# Design review: a nanobody against a Chloroflexota HAD family hydrolase

Target, a HAD family hydrolase from Chloroflexota: MNSEHLKELKGILFDMDGVLLDSFFAWLGLVNQTASNFGYNPIPESVFRQAYGQSTQEDVQVFFPGQKVETIDAFYENHFFDHKEGIEIFKDTKEVFTKLESLNYQIAVVTNTANNLAKGILSYAELYPKILIGGDDVVNGKPEPDMLFLACERLSLTPSEVLMIGDSKFDKKAAEKAGIYFIGINGINSEKTINSLNELMALI

Starting nanobody: QVQLQESGGGLVQPGGSLRLSCAASGTDSISDYMGWYRQAPGKERELVASIIGEDFINYAESVEGRFTISRDNVKNTLYLQMNSLKPEDTAMYYCRDRLDGSWGQGTQVTVSS

Computed backbone of the complex, before any changes:
Amino acid sequence: MNSEHLKELKGILFDMDGVLLDSFFAWLGLVNQTASNFGYNPIPESVFRQAYGQSTQEDVQVFFPGQKVETIDAFYENHFFDHKEGIEIFKDTKEVFTKLESLNYQIAVVTNTANNLAKGILSYAELYPKILIGGDDVVNGKPEPDMLFLACERLSLTPSEVLMIGDSKFDKKAAEKAGIYFIGINGINSEKTINSLNELMALI
Amino acid sequence: QVQLQESGGGLVQPGGSLRLSCAASGTDSISDYMGWYRQAPGKERELVASIIGEDFINYAESVEGRFTISRDNVKNTLYLQMNSLKPEDTAMYYCRDRLDGSWGQGTQVTVSS
Repeated sequence: MNSEHLKELKGILFDMDGVLLDSFFAWLGLVNQTASNFGYNPIPESVFRQAYGQSTQEDVQVFFPGQKVETIDAFYENHFFDHKEGIEIFKDTKEVFTKLESLNYQIAVVTNTANNLAKGILSYAELYPKILIGGDDVVNGKPEPDMLFLACERLSLTPSEVLMIGDSKFDKKAAEKAGIYFIGINGINSEKTINSLNELMALI
Repeated sequence: QVQLQESGGGLVQPGGSLRLSCAASGTDSISDYMGWYRQAPGKERELVASIIGEDFINYAESVEGRFTISRDNVKNTLYLQMNSLKPEDTAMYYCRDRLDGSWGQGTQVTVSS
């Protein structure tokens, strides 16, 4: 990423899980609670780590075959916070959001998590983005670019005017397909990476 | 860019067997998260089998016990062994990298006497 792109940057797209908060163990607990409740085999941590960040539709296909997406979404919404001890809210997330807004950057959150649950998770983290795109708001979730394009539309920005922050291969591939600059966080292999959201503030 | 190429389709009689292959190129290794899909004429594309890593495998109910998904990480290839084929299995079969969303071009399987 060069200084010419920084001059044109007007908006930032954030993934939620693994970027704004660490929810891995909360989700691992929830998918295993779901498996137990509906009579499926346990999902090992190593297996779930490959699927972490996928949509409910993909969870149904792989972990809960035969269930309806709506049934699993309802179970997720009703039981996610049974696992709140597995959520770690990053210390700098709220401050970075506030700082970006004060600098007139537009913010959207784009997540494969269903919209209503994502709103609840963000509220738990005391985050209230004006634009939230969930997995059920688009036909194809990440790694397809659909939700990134929808976010650009709602922000009235072009792909060249936004930056995507993500922690997964789903995020990286969606950004590539959308023609959106990608910064990886928490060890994702990408052209540019950061270790915390505060490091983003140094780049922009 | 991952490029996926299916092969091994063809015409087979009911009760027969076929082995589909999906070769991945444009990458150092095939994704840990892969799937086989099929699309019969006039129907939507459906997941047939998926694999995460070496041994977390899921099958559609209609093929369970008859089809086997596997991978060869040395050859960078995903396989679908299809036994006891039925006319209902007639479809275009696609390989998909489920991490990046890439699709192969497909290979036709036709089960007919």

The site on the target combined a largely nonpolar patch (P42, I43, P44, V47, A51, V62, F63 and P65) with the polar residues Q50, Q54, E58 and Q61. It also took in loop residues P143 and E144 and a helical stretch bearing K169, F170, K173 and K177. Numbering is sequential along each chain and follows no antibody scheme.

All structures and binding outcomes here were computational estimates, and none was measured. Each trial put one mutation into the baseline, the best design up to that point. The first baseline was the starting nanobody, which could not be placed reliably on the target.

## Polar positions across the CDRs

Trial 1, N58→Y in CDR2, decreased predicted affinity and was dropped. Neither version had a dependable binding mode, so no contacts could explain the cost of exchanging a small amide for an aromatic ring.

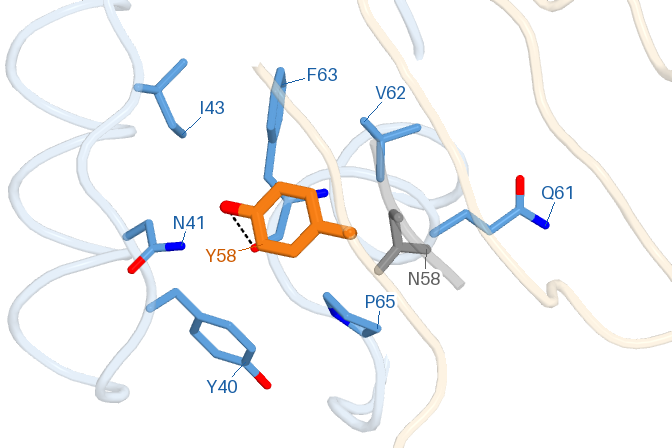
N58→Y, with the old side chain in gray, the new one in orange and target residues, including Q61, V62, F63 and P65, in blue. Here and below, any dashes link polar atoms that lie close in one sampled model; the text goes by what most predictions agree on, which may be fewer bonds.

In trial 2, D100→Q in CDR3 also lowered predicted affinity, leaving the baseline unchanged. The mutation removed a negative charge and lengthened the side chain, but with the placement still uncertain, the loss could not be traced to any interaction.

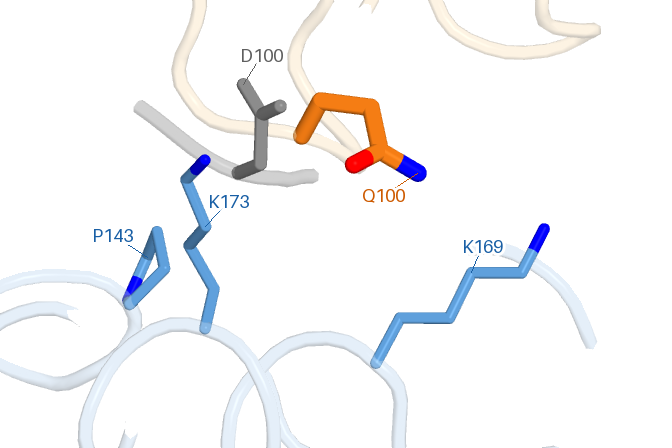
D100→Q, shown with target P143, K169 and K173.

Trial 3, D32→E in CDR1, increased predicted affinity and became the baseline. The nanobody now took up a well-defined position, with its E32 lying against target Q50. Glutamate keeps the charge of aspartate and adds a methylene, so the extra reach may have allowed this contact.

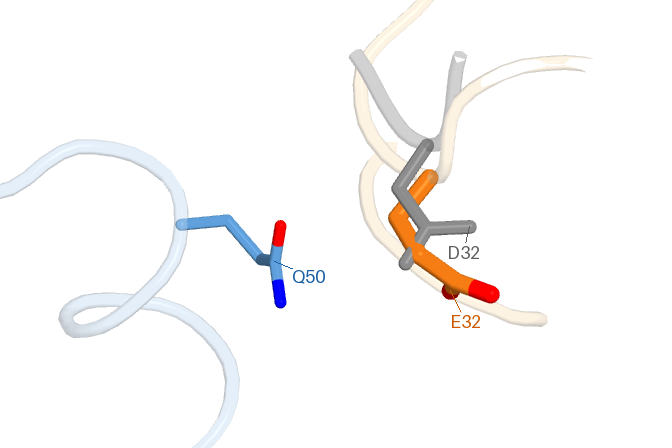
D32→E beside target Q50.

## Aromatic side chains and the CDR3 aspartate

In trial 4, F56→E in CDR2 caused a large decrease in predicted affinity and was discarded. Binder F56 had rested on target I43, P44, V47 and F63, whereas the variant had no reliable placement. A carboxylate is costly to strip of water, and this nonpolar patch probably offered nothing in return.

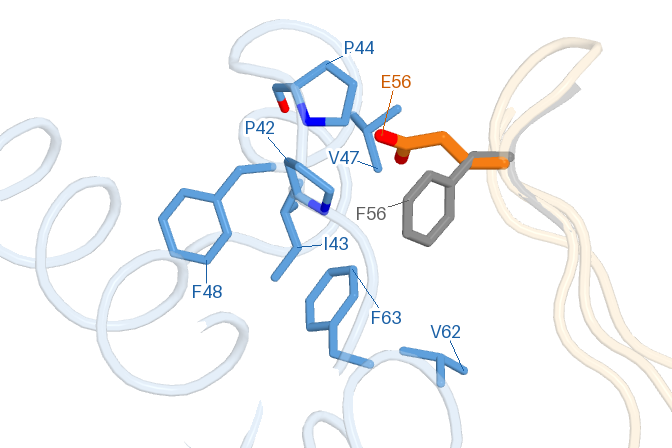
F56→E, with the variant laid onto the earlier design's pose, among target I43, P44, V47 and F63.

Trial 5 made Y33→F in CDR1, and predicted affinity fell sharply, so tyrosine stayed. Binder Y33 had touched target A51, Q54 and V62 and hydrogen-bonded to Q54. Without the hydroxyl the binding mode became uncertain, suggesting that an aromatic ring here depended on that polar anchor.

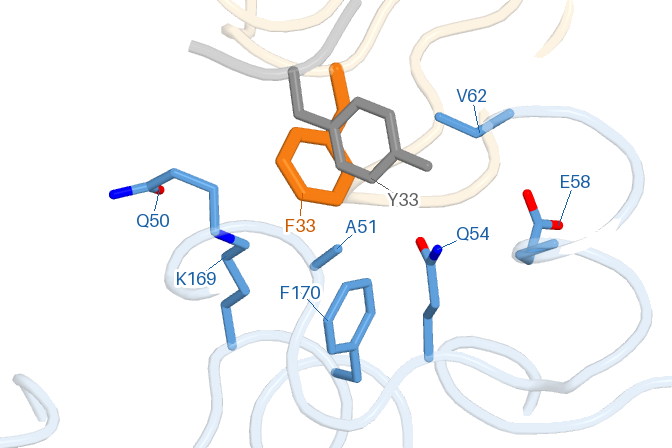
Y33→F, with target A51, Q54, V62 and F170 among the residues drawn.

Trial 6, Y33→R, likewise decreased predicted affinity greatly and was set aside. No dependable contacts replaced those of tyrosine with target A51, Q54 and V62. Arginine can donate hydrogen bonds, but its length and charge may have suited this partly nonpolar spot poorly.

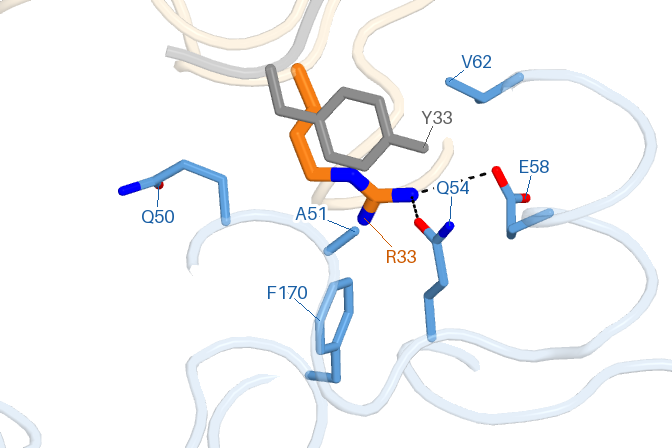
Y33→R near target Q50, Q54, E58 and V62.

With D100→N in trial 7, predicted affinity dropped steeply, and the baseline held. Binder D100 had lain against target K173, while the variant could not be positioned with confidence. Asparagine is nearly the same size but neutral, which pointed to a role for negative charge beside the target's lysine-rich helix.

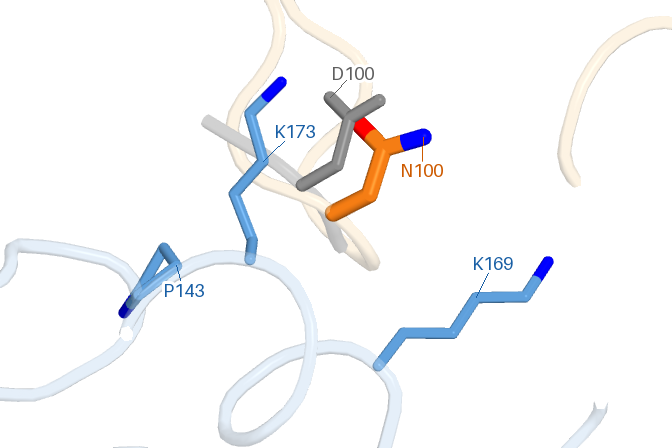
D100→N alongside target P143, K169 and K173.

Trial 8, F56→W, decreased predicted affinity and was not kept. The packing of phenylalanine on target I43, P44, V47 and F63 gave way to an unresolved binding mode. Tryptophan cost less than glutamate had, perhaps because it preserved the hydrophobic character while being too bulky for the same fit.

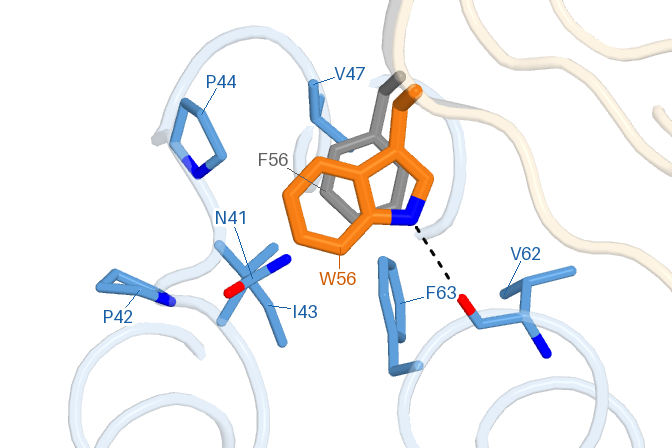
F56→W amid target I43, P44, V47 and F63.

## CDR3 and the polar edge of CDR2

In trial 9, L99→V in CDR3 raised predicted affinity and joined E32 in the baseline. Leucine had contacted target K169 and F170, and valine kept only K169. Binder R96 switched its salt bridge from target E144 to E58, binder Y33 gained contact with target Q50, and binder D100 left target K173. The smaller side chain may have let CDR3 settle differently, with the benefit arising elsewhere in the interface.

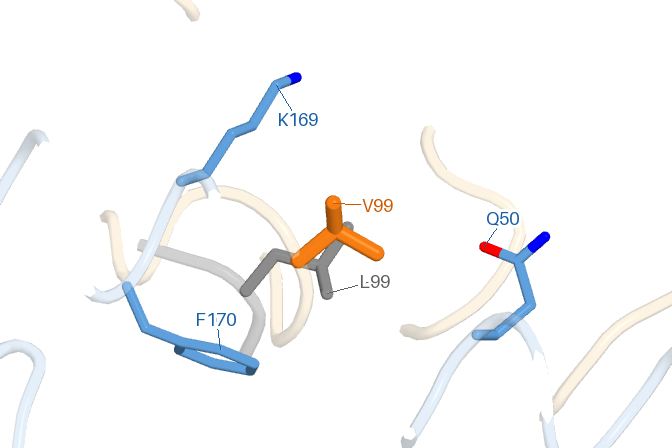
L99→V, shown with target Q50, K169 and F170.

Trial 10 repeated N58→Y on this baseline, and predicted affinity again decreased, so asparagine remained. Binder N58 had hydrogen-bonded to the backbone of target Q61, whereas tyrosine leaned on target Q61 and P65. Binder D100 regained target K173, but binder Y33 lost target Q50 and the salt bridge from binder R96 to target E58 disappeared. The ring's packing apparently did not repay the interactions it displaced.

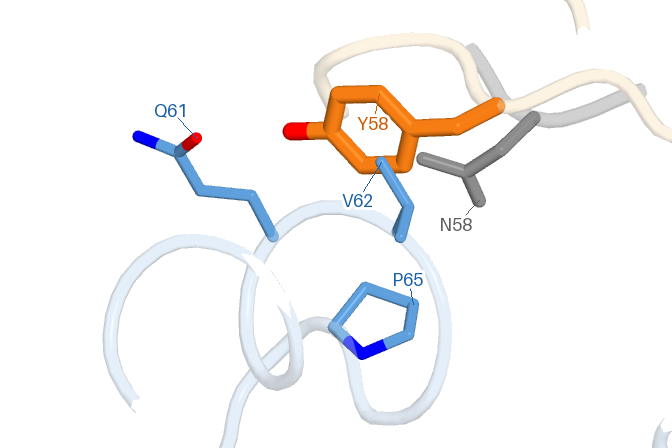
N58→Y next to target Q61, V62 and P65.

Trial 11, D100→F, reduced predicted affinity and was dropped. Both side chains touched target K169. Binder F56 picked up target I43 and binder N58 picked up target P65, yet binder R96 lost its salt bridge to target E58. That loss, or the removal of an acid near the target's lysines, may have outweighed the added packing.

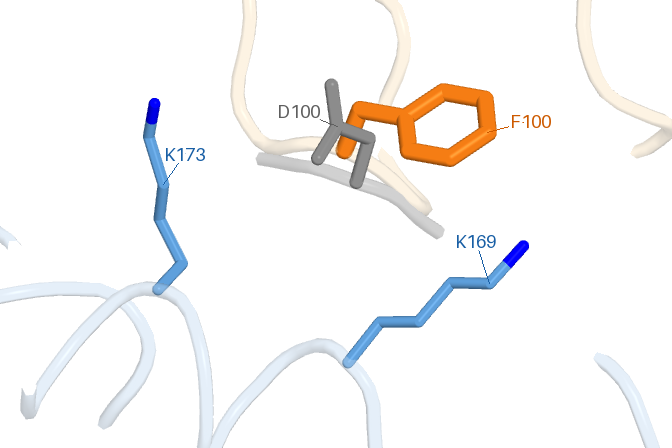
D100→F with target K169 and K173.

## CDR2 and the nonpolar patch

In trial 12, I52→G in CDR2 brought a large fall in predicted affinity and was discarded. Binder I52 had nestled against target V47, Q50 and F63, and the glycine variant had no settled position. Removing the side chain probably left a gap over the patch and may also have loosened the loop.

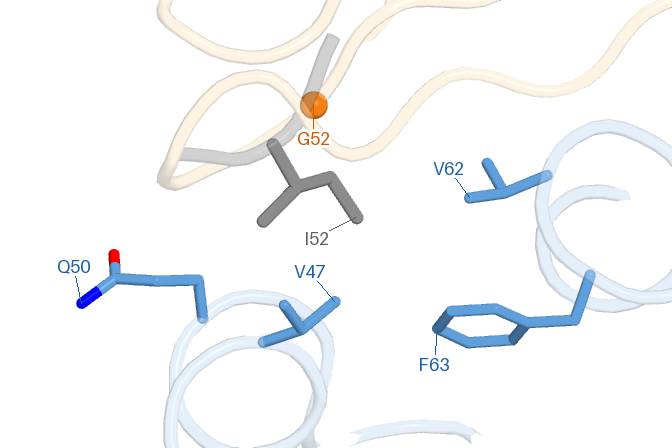
I52→G among target V47, Q50, V62 and F63.

Trial 13, F56→I, decreased predicted affinity severely, so phenylalanine stayed. In this baseline the ring had covered target P44, V47 and F63, but with isoleucine no trustworthy complex emerged. Hydrophobicity alone seemed insufficient, as a shorter, branched side chain cannot offer the same flat face.

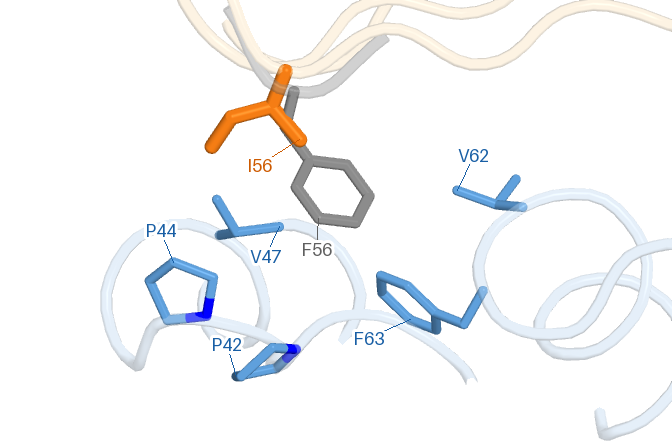
F56→I, with the variant superimposed on the earlier design's pose, near target P44, V47 and F63.

## Side chains of CDR1 and CDR2

With Y33→L in trial 14, predicted affinity increased, and the mutation was carried forward. Tyrosine had contacted target Q50, A51, Q54 and V62, while leucine kept Q50 and reached target F170. Its hydrogen bond to target Q54 gone, position 33 ceded that role to binder R98. Binder D100 also returned to target K173 and formed a backbone hydrogen bond to target K177. A compact aliphatic side chain may have permitted a rearrangement that phenylalanine and arginine did not, although those were tried before V99 was present.

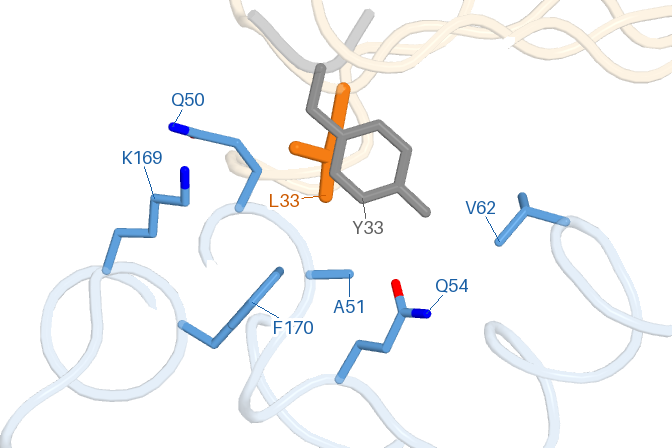
Y33→L, with target Q50, Q54, V62 and F170 among the residues shown.

Trial 15, D28→E in CDR1, left predicted affinity essentially unchanged and was not adopted. Neither side chain made a lasting contact with the target, consistent with a conservative change outside the interface.

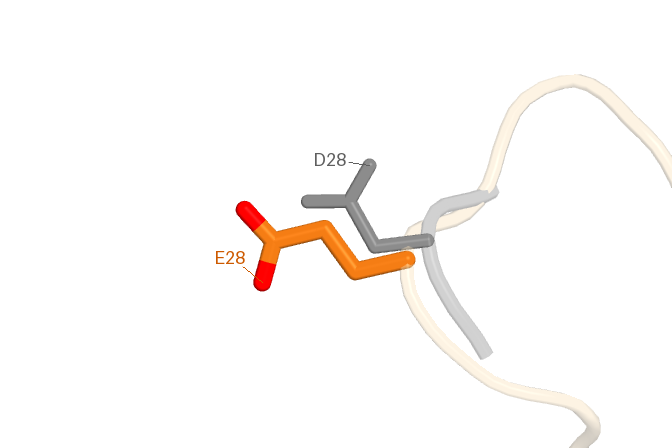
D28→E, with no target residue close enough to be drawn.

In trial 16, N58→T increased predicted affinity and entered the baseline. Binder N58 had by then been hydrogen-bonding to the backbone of target V62. Threonine preserved that bond and added packing against target V62 and P65. With both a hydroxyl and a methyl group, it plausibly served the backbone and its nonpolar surroundings without the bulk of tyrosine.

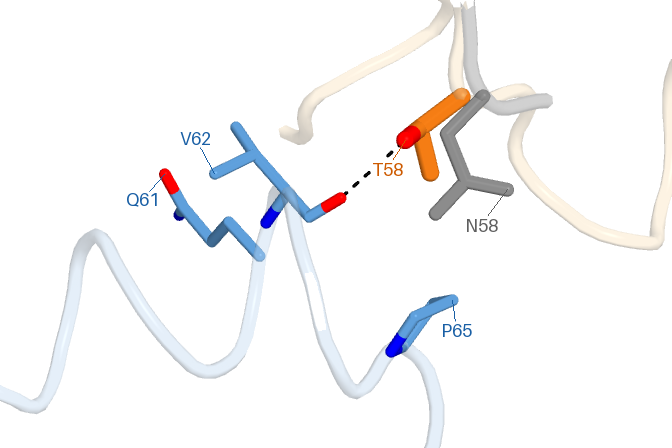
N58→T beside target Q61, V62 and P65.

## The interface as a whole

The best design overall carried D32→E, Y33→L, N58→T and L99→V. Its interface was modelled with confidence, and its predicted affinity was far above that of the starting nanobody.

Final nanobody: QVQLQESGGGLVQPGGSLRLSCAASGTDSISELMGWYRQAPGKERELVASIIGEDFITYAESVEGRFTISRDNVKNTLYLQMNSLKPEDTAMYYCRDRVDGSWGQGTQVTVSS

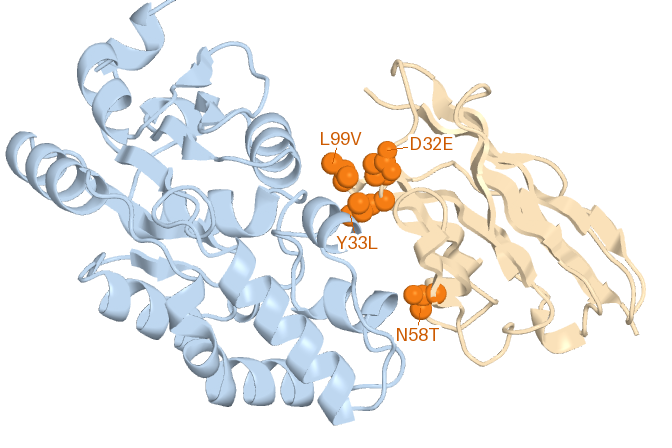
The whole final complex, with the target in pale blue, the binder in pale orange and the side chains that differ from the start as orange spheres.

Over the target's nonpolar patch around V47 and F63, the predictions favored binder F56 supported by I52, with a small hydrogen-bonding side chain, T58, at the backbone of target V62. In CDR1 they favored the longer acid E32 against target Q50 and the aliphatic L33 against target Q50 and F170. In CDR3 they favored the compact V99 at target K169 and the acidic D100 near target K173 and K177. Binder R96 and R98 formed salt bridges with target E58, and binder framework residue L47 touched target Q61, though none of these was tested by mutation.

The predictions argued against glycine at binder position 52, an acid, a branched chain or a larger ring at 56, tyrosine at 58, and neutral replacements at 100. They also disfavored phenylalanine and arginine at 33, at least alongside binder L99. Overall, they favored closely fitted hydrophobic side chains on the nonpolar patch and a retained negative charge facing the target's lysines.